# A nanobody against an AlpA family phage regulatory protein

The bacterial target, an AlpA family phage regulatory protein: MNKTEATPTAQSQTSISSAPRLDTAGIAALLGCTRQHVTSRLTKRVDFPKPFINVSRRIRYWRTSDVRAWMGKAK

The starting nanobody, numbered sequentially rather than by an antibody scheme: QVQLVESGGGLVQAGGSLRLSCAASGFTVRTYNMYWYRQAPGKEREWVAAIYKNGGRTEYADSVKGRFTISRDNAKNTVYLQMNSLKPEDTAVYYCYVYVDEEYWGQGTQVTVSA

Backbone model:
């Protein structure tokens, strides 16, 4: 009887920094911090960019370019 | 406690090369995403390159791809930017950046590329 172990297929499509938009998990990955830090601290800063799609707490997206620009501002 | 100190800037002719260093203290470079930014006179600071934690994947702005290489030496707790084929447009103050619960910048190092 052949025992077939499922081999994970490599998923090659995810690149956090090349995505045109980010949710809170994407922001966390870009900065190298936790999602909790993003939701509880970062997105509440006055200087942090506003999401360009803001339907609900669960449906919020930022432009990646806006987050990178925010990262580059001297404050 | 977190401190970044850039060095290696200078005056170089177009087509030349420089290597910038960013010596880090107060954290371990292996476990944080690290970035280079630059700021030319009269312009906003712009992203140049990234080296990510978890395997050290790298990324570059389109304007520097193929010419610049970001790397790190975890034993020296230092990040590098090797800049080859320099152009006058690369003239800027270069800054090292890390996010450790808040943003930290080095003081910057001037790179001037003459024609």

All structures and binding effects here were computed rather than measured, and the predictions may be mistaken.

## CDR2 and the target's N-terminal loop

Here R57->T, in the binder's CDR2, lowered predicted binding relative to the starting design, which served as the first parent. The arginine had only grazed the target's S15, I16 and S17, and the threonine variant could not be placed with confidence. Such light contacts did little to explain the loss.

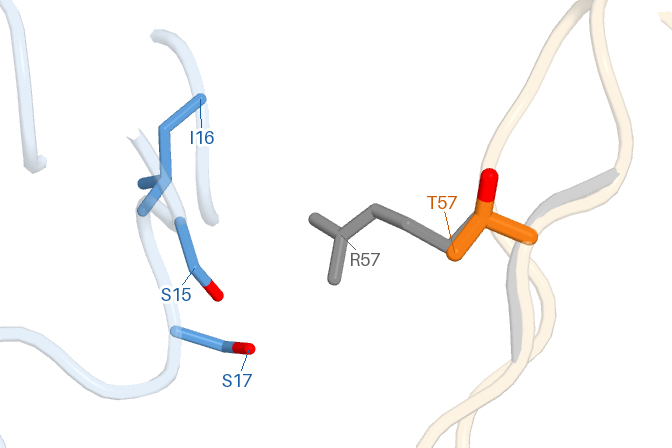
R57->T laid onto the parent's pose near target S15, I16 and S17, with the old side chain gray, the new one orange and target residues blue, as in all the close-ups. Here and below, any dashes link polar atoms that lie close in one sampled model; the discussion ignores those that don't recur across predictions.

Given E59->T, also in CDR2, the binder was expected to bind worse than the parent. The glutamate had rested against the target's S17, hydrogen bonded to it and formed a salt bridge with target R68. No reliable pose emerged for the variant, but threonine is short and neutral, so it probably could not replace that charge pair.

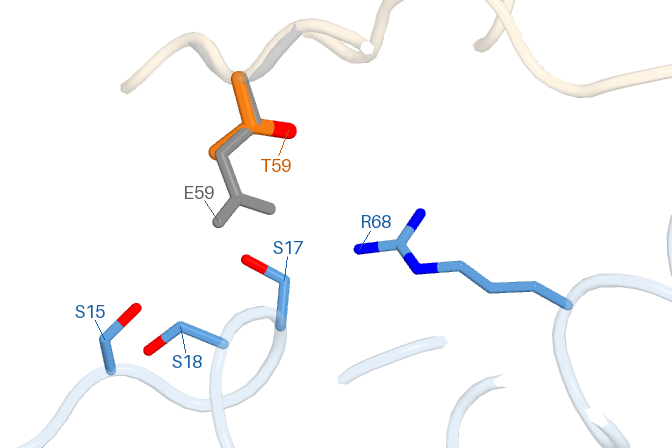
E59->T laid onto the parent's pose, with target S15, S17, S18 and R68.

## CDR3 and the target's nonpolar surface

The variant combining V100->I and E103->F in CDR3 was predicted to engage the target far more strongly than the parent did. Position 100 made no lasting contact as either valine or isoleucine. E103 had formed a salt bridge with the target's R45, but it also lay near the like charge of target D47. Phenylalanine gave up both and settled against the target's W70 and A74.

Trading a mixed electrostatic arrangement for nonpolar burial was a plausible source of the gain, although the two substitutions were not separated. Both were carried forward in the new parent.

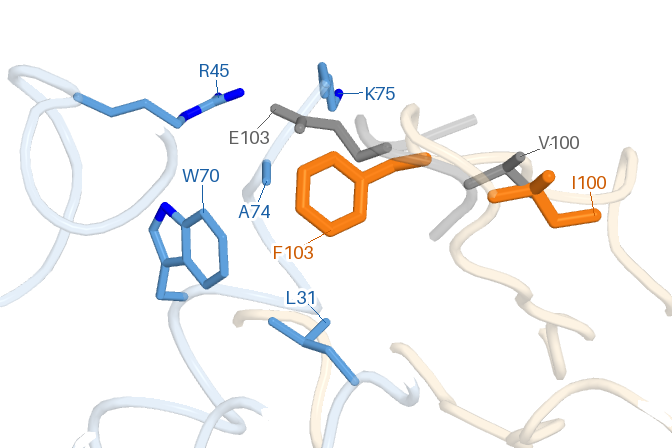
E103->F and V100->I, with target L31, R45, W70, A74 and K75.

Against the target, the Y99->L form performed worse than this parent in the predictions. The CDR3 tyrosine had lain against the target's L31 and H37 and hydrogen bonded to the histidine. Leucine kept only the L31 contact, and the binder moved on the target. The lost reach to H37 may have contributed.

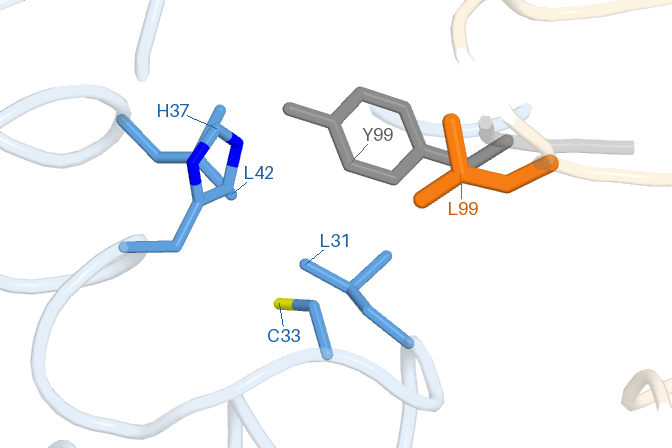
Y99->L, with target L31, C33, H37 and L42.

## CDR1, CDR2 and the backbone around target L30

Together, N33->L in CDR1 and Y52->W in CDR2 left the nanobody a far weaker predicted binder. N33 had hydrogen bonded to the backbone of the target's A29 and L30. Leucine, whose side chain cannot do that, lay against target L31 and G32 instead, while the ring at 52 moved from target L30 to A29.

The binder also repositioned. Its W47 and E59 gained contacts with target S17, and its F103 with target L31, but E59 lost the salt bridge to R68. The new contacts apparently did not repay the lost polar ones, though this variant could not apportion the blame.

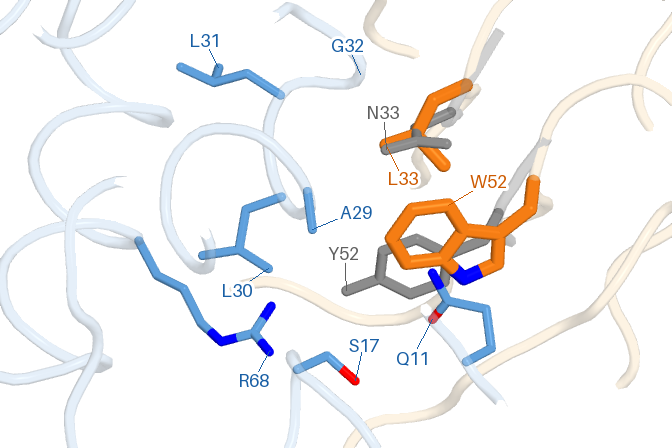
N33->L and Y52->W, with target Q11, S17, A29, L30, L31, G32 and R68.

Here Y35->K in CDR1, paired with R57->N in CDR2, sharply lowered predicted binding. Y35 had hydrogen bonded to the backbone of target L30 and leaned on target M71, and lysine did both as well. Neither residue at 57 held a consistent contact. The contacts therefore offered no explanation, although partly burying a charge beside methionine could have been costly.

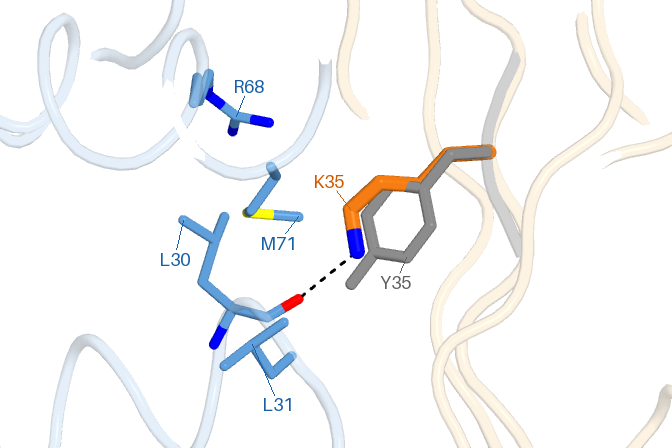
Y35->K, with the parent laid onto the variant's pose, beside target L30, L31, R68 and M71.

With Y35->R and the CDR2 substitution K53->R, the binder was expected to bind far worse. Arginine at 35 also preserved the L30 hydrogen bond and the M71 contact, but it brought a positive charge close to the target's R68, and the binding geometry changed. At 53, a glancing touch on target G32 became a fuller contact. Both variants with a cation at 35 had now fared badly, which suggested an unfavorable site for that charge, but each carried a second substitution.

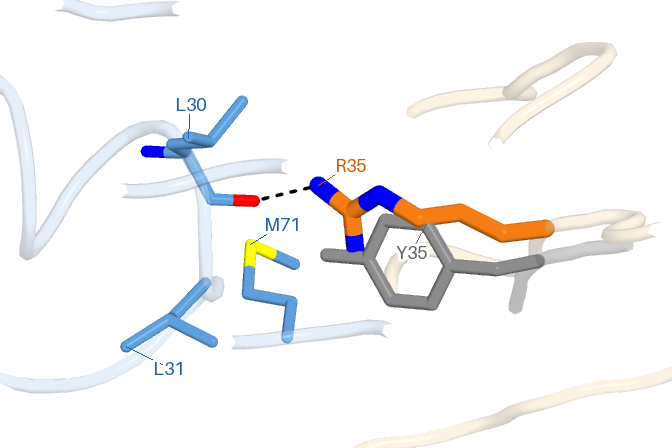
Y35->R, with target L30, L31 and M71.

## The aromatic side chains of the CDRs

The Y99->F variant was modelled as engaging the target less strongly than the parent did. Phenylalanine sat against the target's L31, C33 and L42, but without the hydroxyl it lost the hydrogen bond to H37, and the packing against that residue went too. Its nonpolar contacts seemed not to make up the difference.

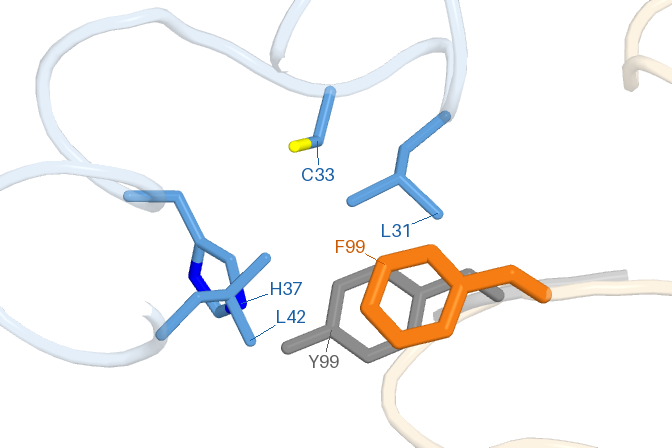
Y99->F, with target L31, C33, H37 and L42.

Tested alone, the Y52->W form performed worse than the parent in the predictions. As before, the larger ring exchanged target L30 for A29, and an alanine offers less surface to bury than a leucine. The loss was smaller than when N33->L accompanied it, implying that removing the asparagine had added a cost of its own.

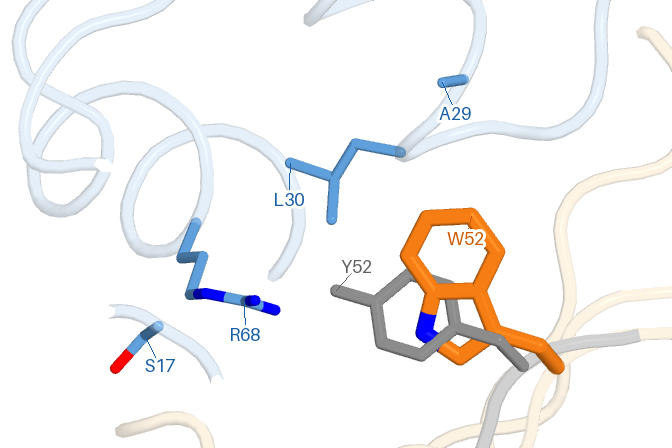
Y52->W, with target S17, A29, L30 and R68.

R57->S and F103->Q together left the nanobody a weaker predicted binder. Serine touched the target's Q13, where arginine had found no stable partner. At 103, the phenylalanine's packing against target W70 and A74 gave way to a glutamine that only skimmed W70, M71 and K73. The binder sat differently, and its Y52 came away from target L30.

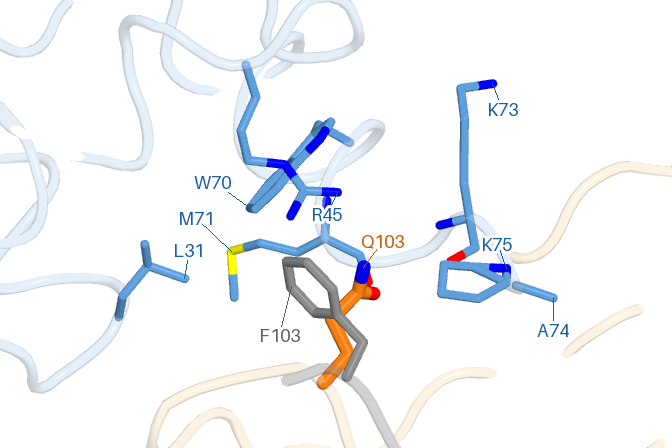
F103->Q, with target L31, R45, W70, M71, K73, A74 and K75.

Here F103->Q on its own greatly lowered predicted binding. The ring that had met target W70 and A74 was gone, and the variant could not be positioned reliably. This supported the idea that the patch suits a large nonpolar side chain better than a polar one. The loss had been milder with S57 present, though whether its Q13 contact accounted for that was unclear.

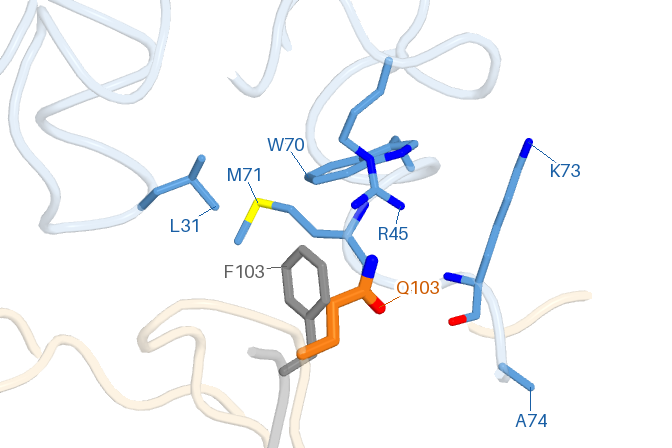
F103->Q, with target L31, R45, W70, M71, K73 and A74.

Given both Y35->N and Y99->D, the binder was expected to bind far worse. The tyrosines had covered the target's L30 and M71 from one position and L31 and H37 from the other. The resulting model was too uncertain to show new contacts. Two short polar side chains probably suited this largely nonpolar surface poorly, but their separate effects were unknown.

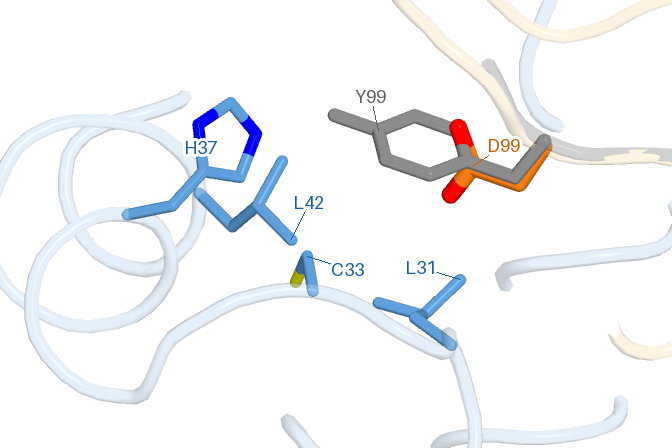
Y99->D laid onto the parent's pose, with target L31, C33, H37 and L42.

## Across the binding face, from CDR2 to CDR3

The E59->L variant was predicted to engage the target less strongly than the parent did. In this parent the glutamate hydrogen bonded to target S18 and paired with R68, whereas leucine simply lay against target I16 and S17. Both neutral replacements, one polar and one nonpolar, had now lost ground, pointing to the carboxylate as the useful feature.

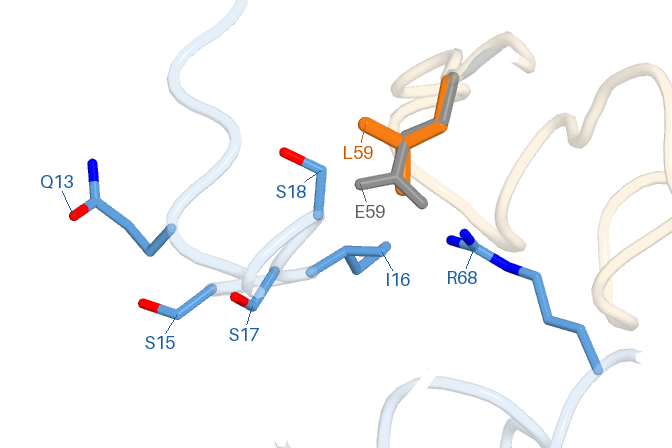
E59->L, with target Q13, S15, I16, S17, S18 and R68.

Against the target, the Y99->I form performed on a par with the parent in the predictions, and was not kept. Isoleucine lost the hydrogen bond to H37 and only brushed target L31 and M71, while the binder's F103 gained a contact with target K75. That gain may have compensated, but the contacts did not really explain why isoleucine was tolerated when leucine and phenylalanine were not. The H37 bond was evidently not indispensable.

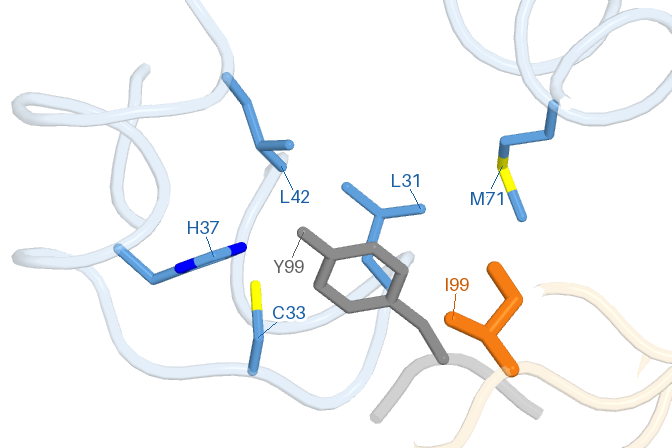
Y99->I, with target L31, C33, H37, L42 and M71.

Y35->I left the nanobody a stronger predicted binder, and this variant became the parent. Isoleucine gave up the hydrogen bond to the backbone of target L30 and made only light contact with M71, so the gain was not visible in the contacts. One reading, consistent with the lysine, arginine and asparagine variants, was that a compact nonpolar side chain suited this site, and that the hydrogen bond mattered little.

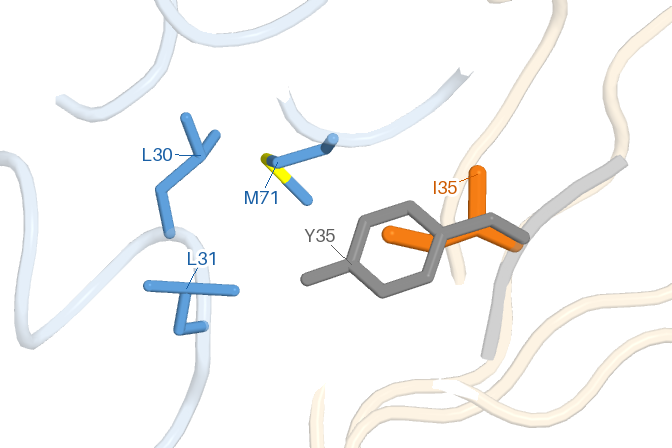
Y35->I, with target L30, L31 and M71.

Here Y99->W sharply lowered predicted binding relative to the new parent. Tyrosine had contacted the target's L31, H37 and L42 and hydrogen bonded to H37. Tryptophan still met H37 and L42, but lost L31 and the hydrogen bond, and the binder was displaced. The fused ring was perhaps too bulky for the site.

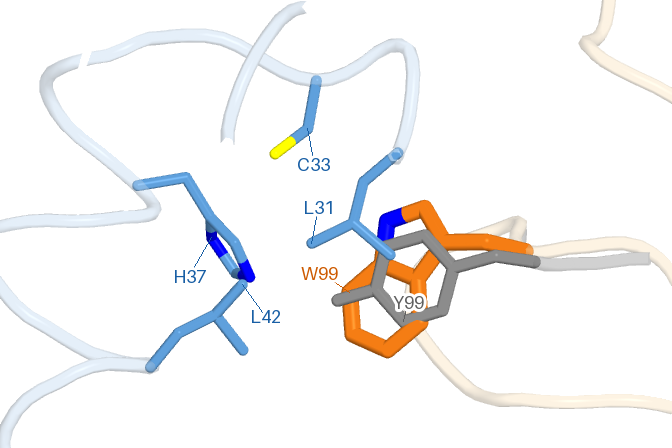
Y99->W, with target L31, C33, H37 and L42.

With Y97->T, at the base of CDR3, the binder was expected to bind better, and the substitution was kept. Y97 had rested on target M71 and hydrogen bonded to its backbone, whereas threonine made no persistent contact. The binder resettled, however. Its framework R45 came against target G72, and both that arginine and its W105 gained hydrogen bonds to the backbone of target A74. A salt bridge between binder E44 and target K73 was lost. Removing the ring may have let the framework sit more favorably against the target's C-terminus.

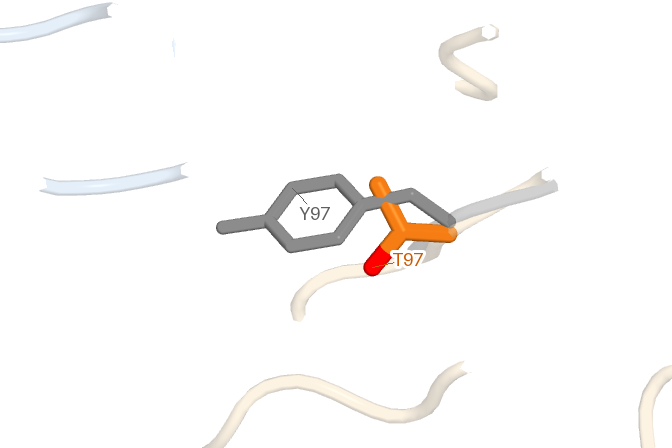
Y97->T, with the parent laid onto the variant's pose and no target residue near enough to be drawn.

## The assembled interface

The best design carried Y35->I, Y97->T, V100->I and E103->F. It was predicted to bind far better than the starting nanobody, with a confidently modelled interface.

Its sequence: QVQLVESGGGLVQAGGSLRLSCAASGFTVRTYNMIWYRQAPGKEREWVAAIYKNGGRTEYADSVKGRFTISRDNAKNTVYLQMNSLKPEDTAVYYCTVYIDEFYWGQGTQVTVSA

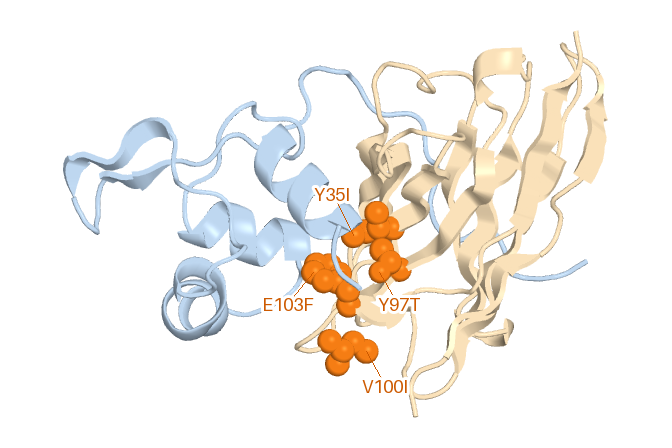
The whole final complex, with the target pale blue, the binder pale orange and the side chains that differ from the start as orange spheres.

## What this target wants from a binder

The predictions favored a large nonpolar side chain at binder position 103, where phenylalanine finally contacted the target's L31, W70, M71 and A74. At 99 they favored tyrosine, spanning target L31, C33, H37 and L42, with isoleucine the only replacement that matched it. Polar anchoring came from binder N33, bonded to the backbone of target A29 and L30, and from binder E59, paired with target R68. Tyrosine was preferred to tryptophan at 52, and arginine to threonine at 57.

Smaller side chains were favored at two positions, isoleucine at 35 and threonine at 97, despite making fewer direct contacts. Alongside them, the framework's Y37, R45, W47 and W105 held the target's C-terminal stretch from R68 to A74, though these were never substituted.

The predictions argued against a neutral residue at 59, glutamine at 103, and leucine, phenylalanine or especially tryptophan at 99. With less certainty, since the evidence came from paired substitutions, they also disfavored leucine at 33, charged or short polar side chains at 35, and aspartate at 99.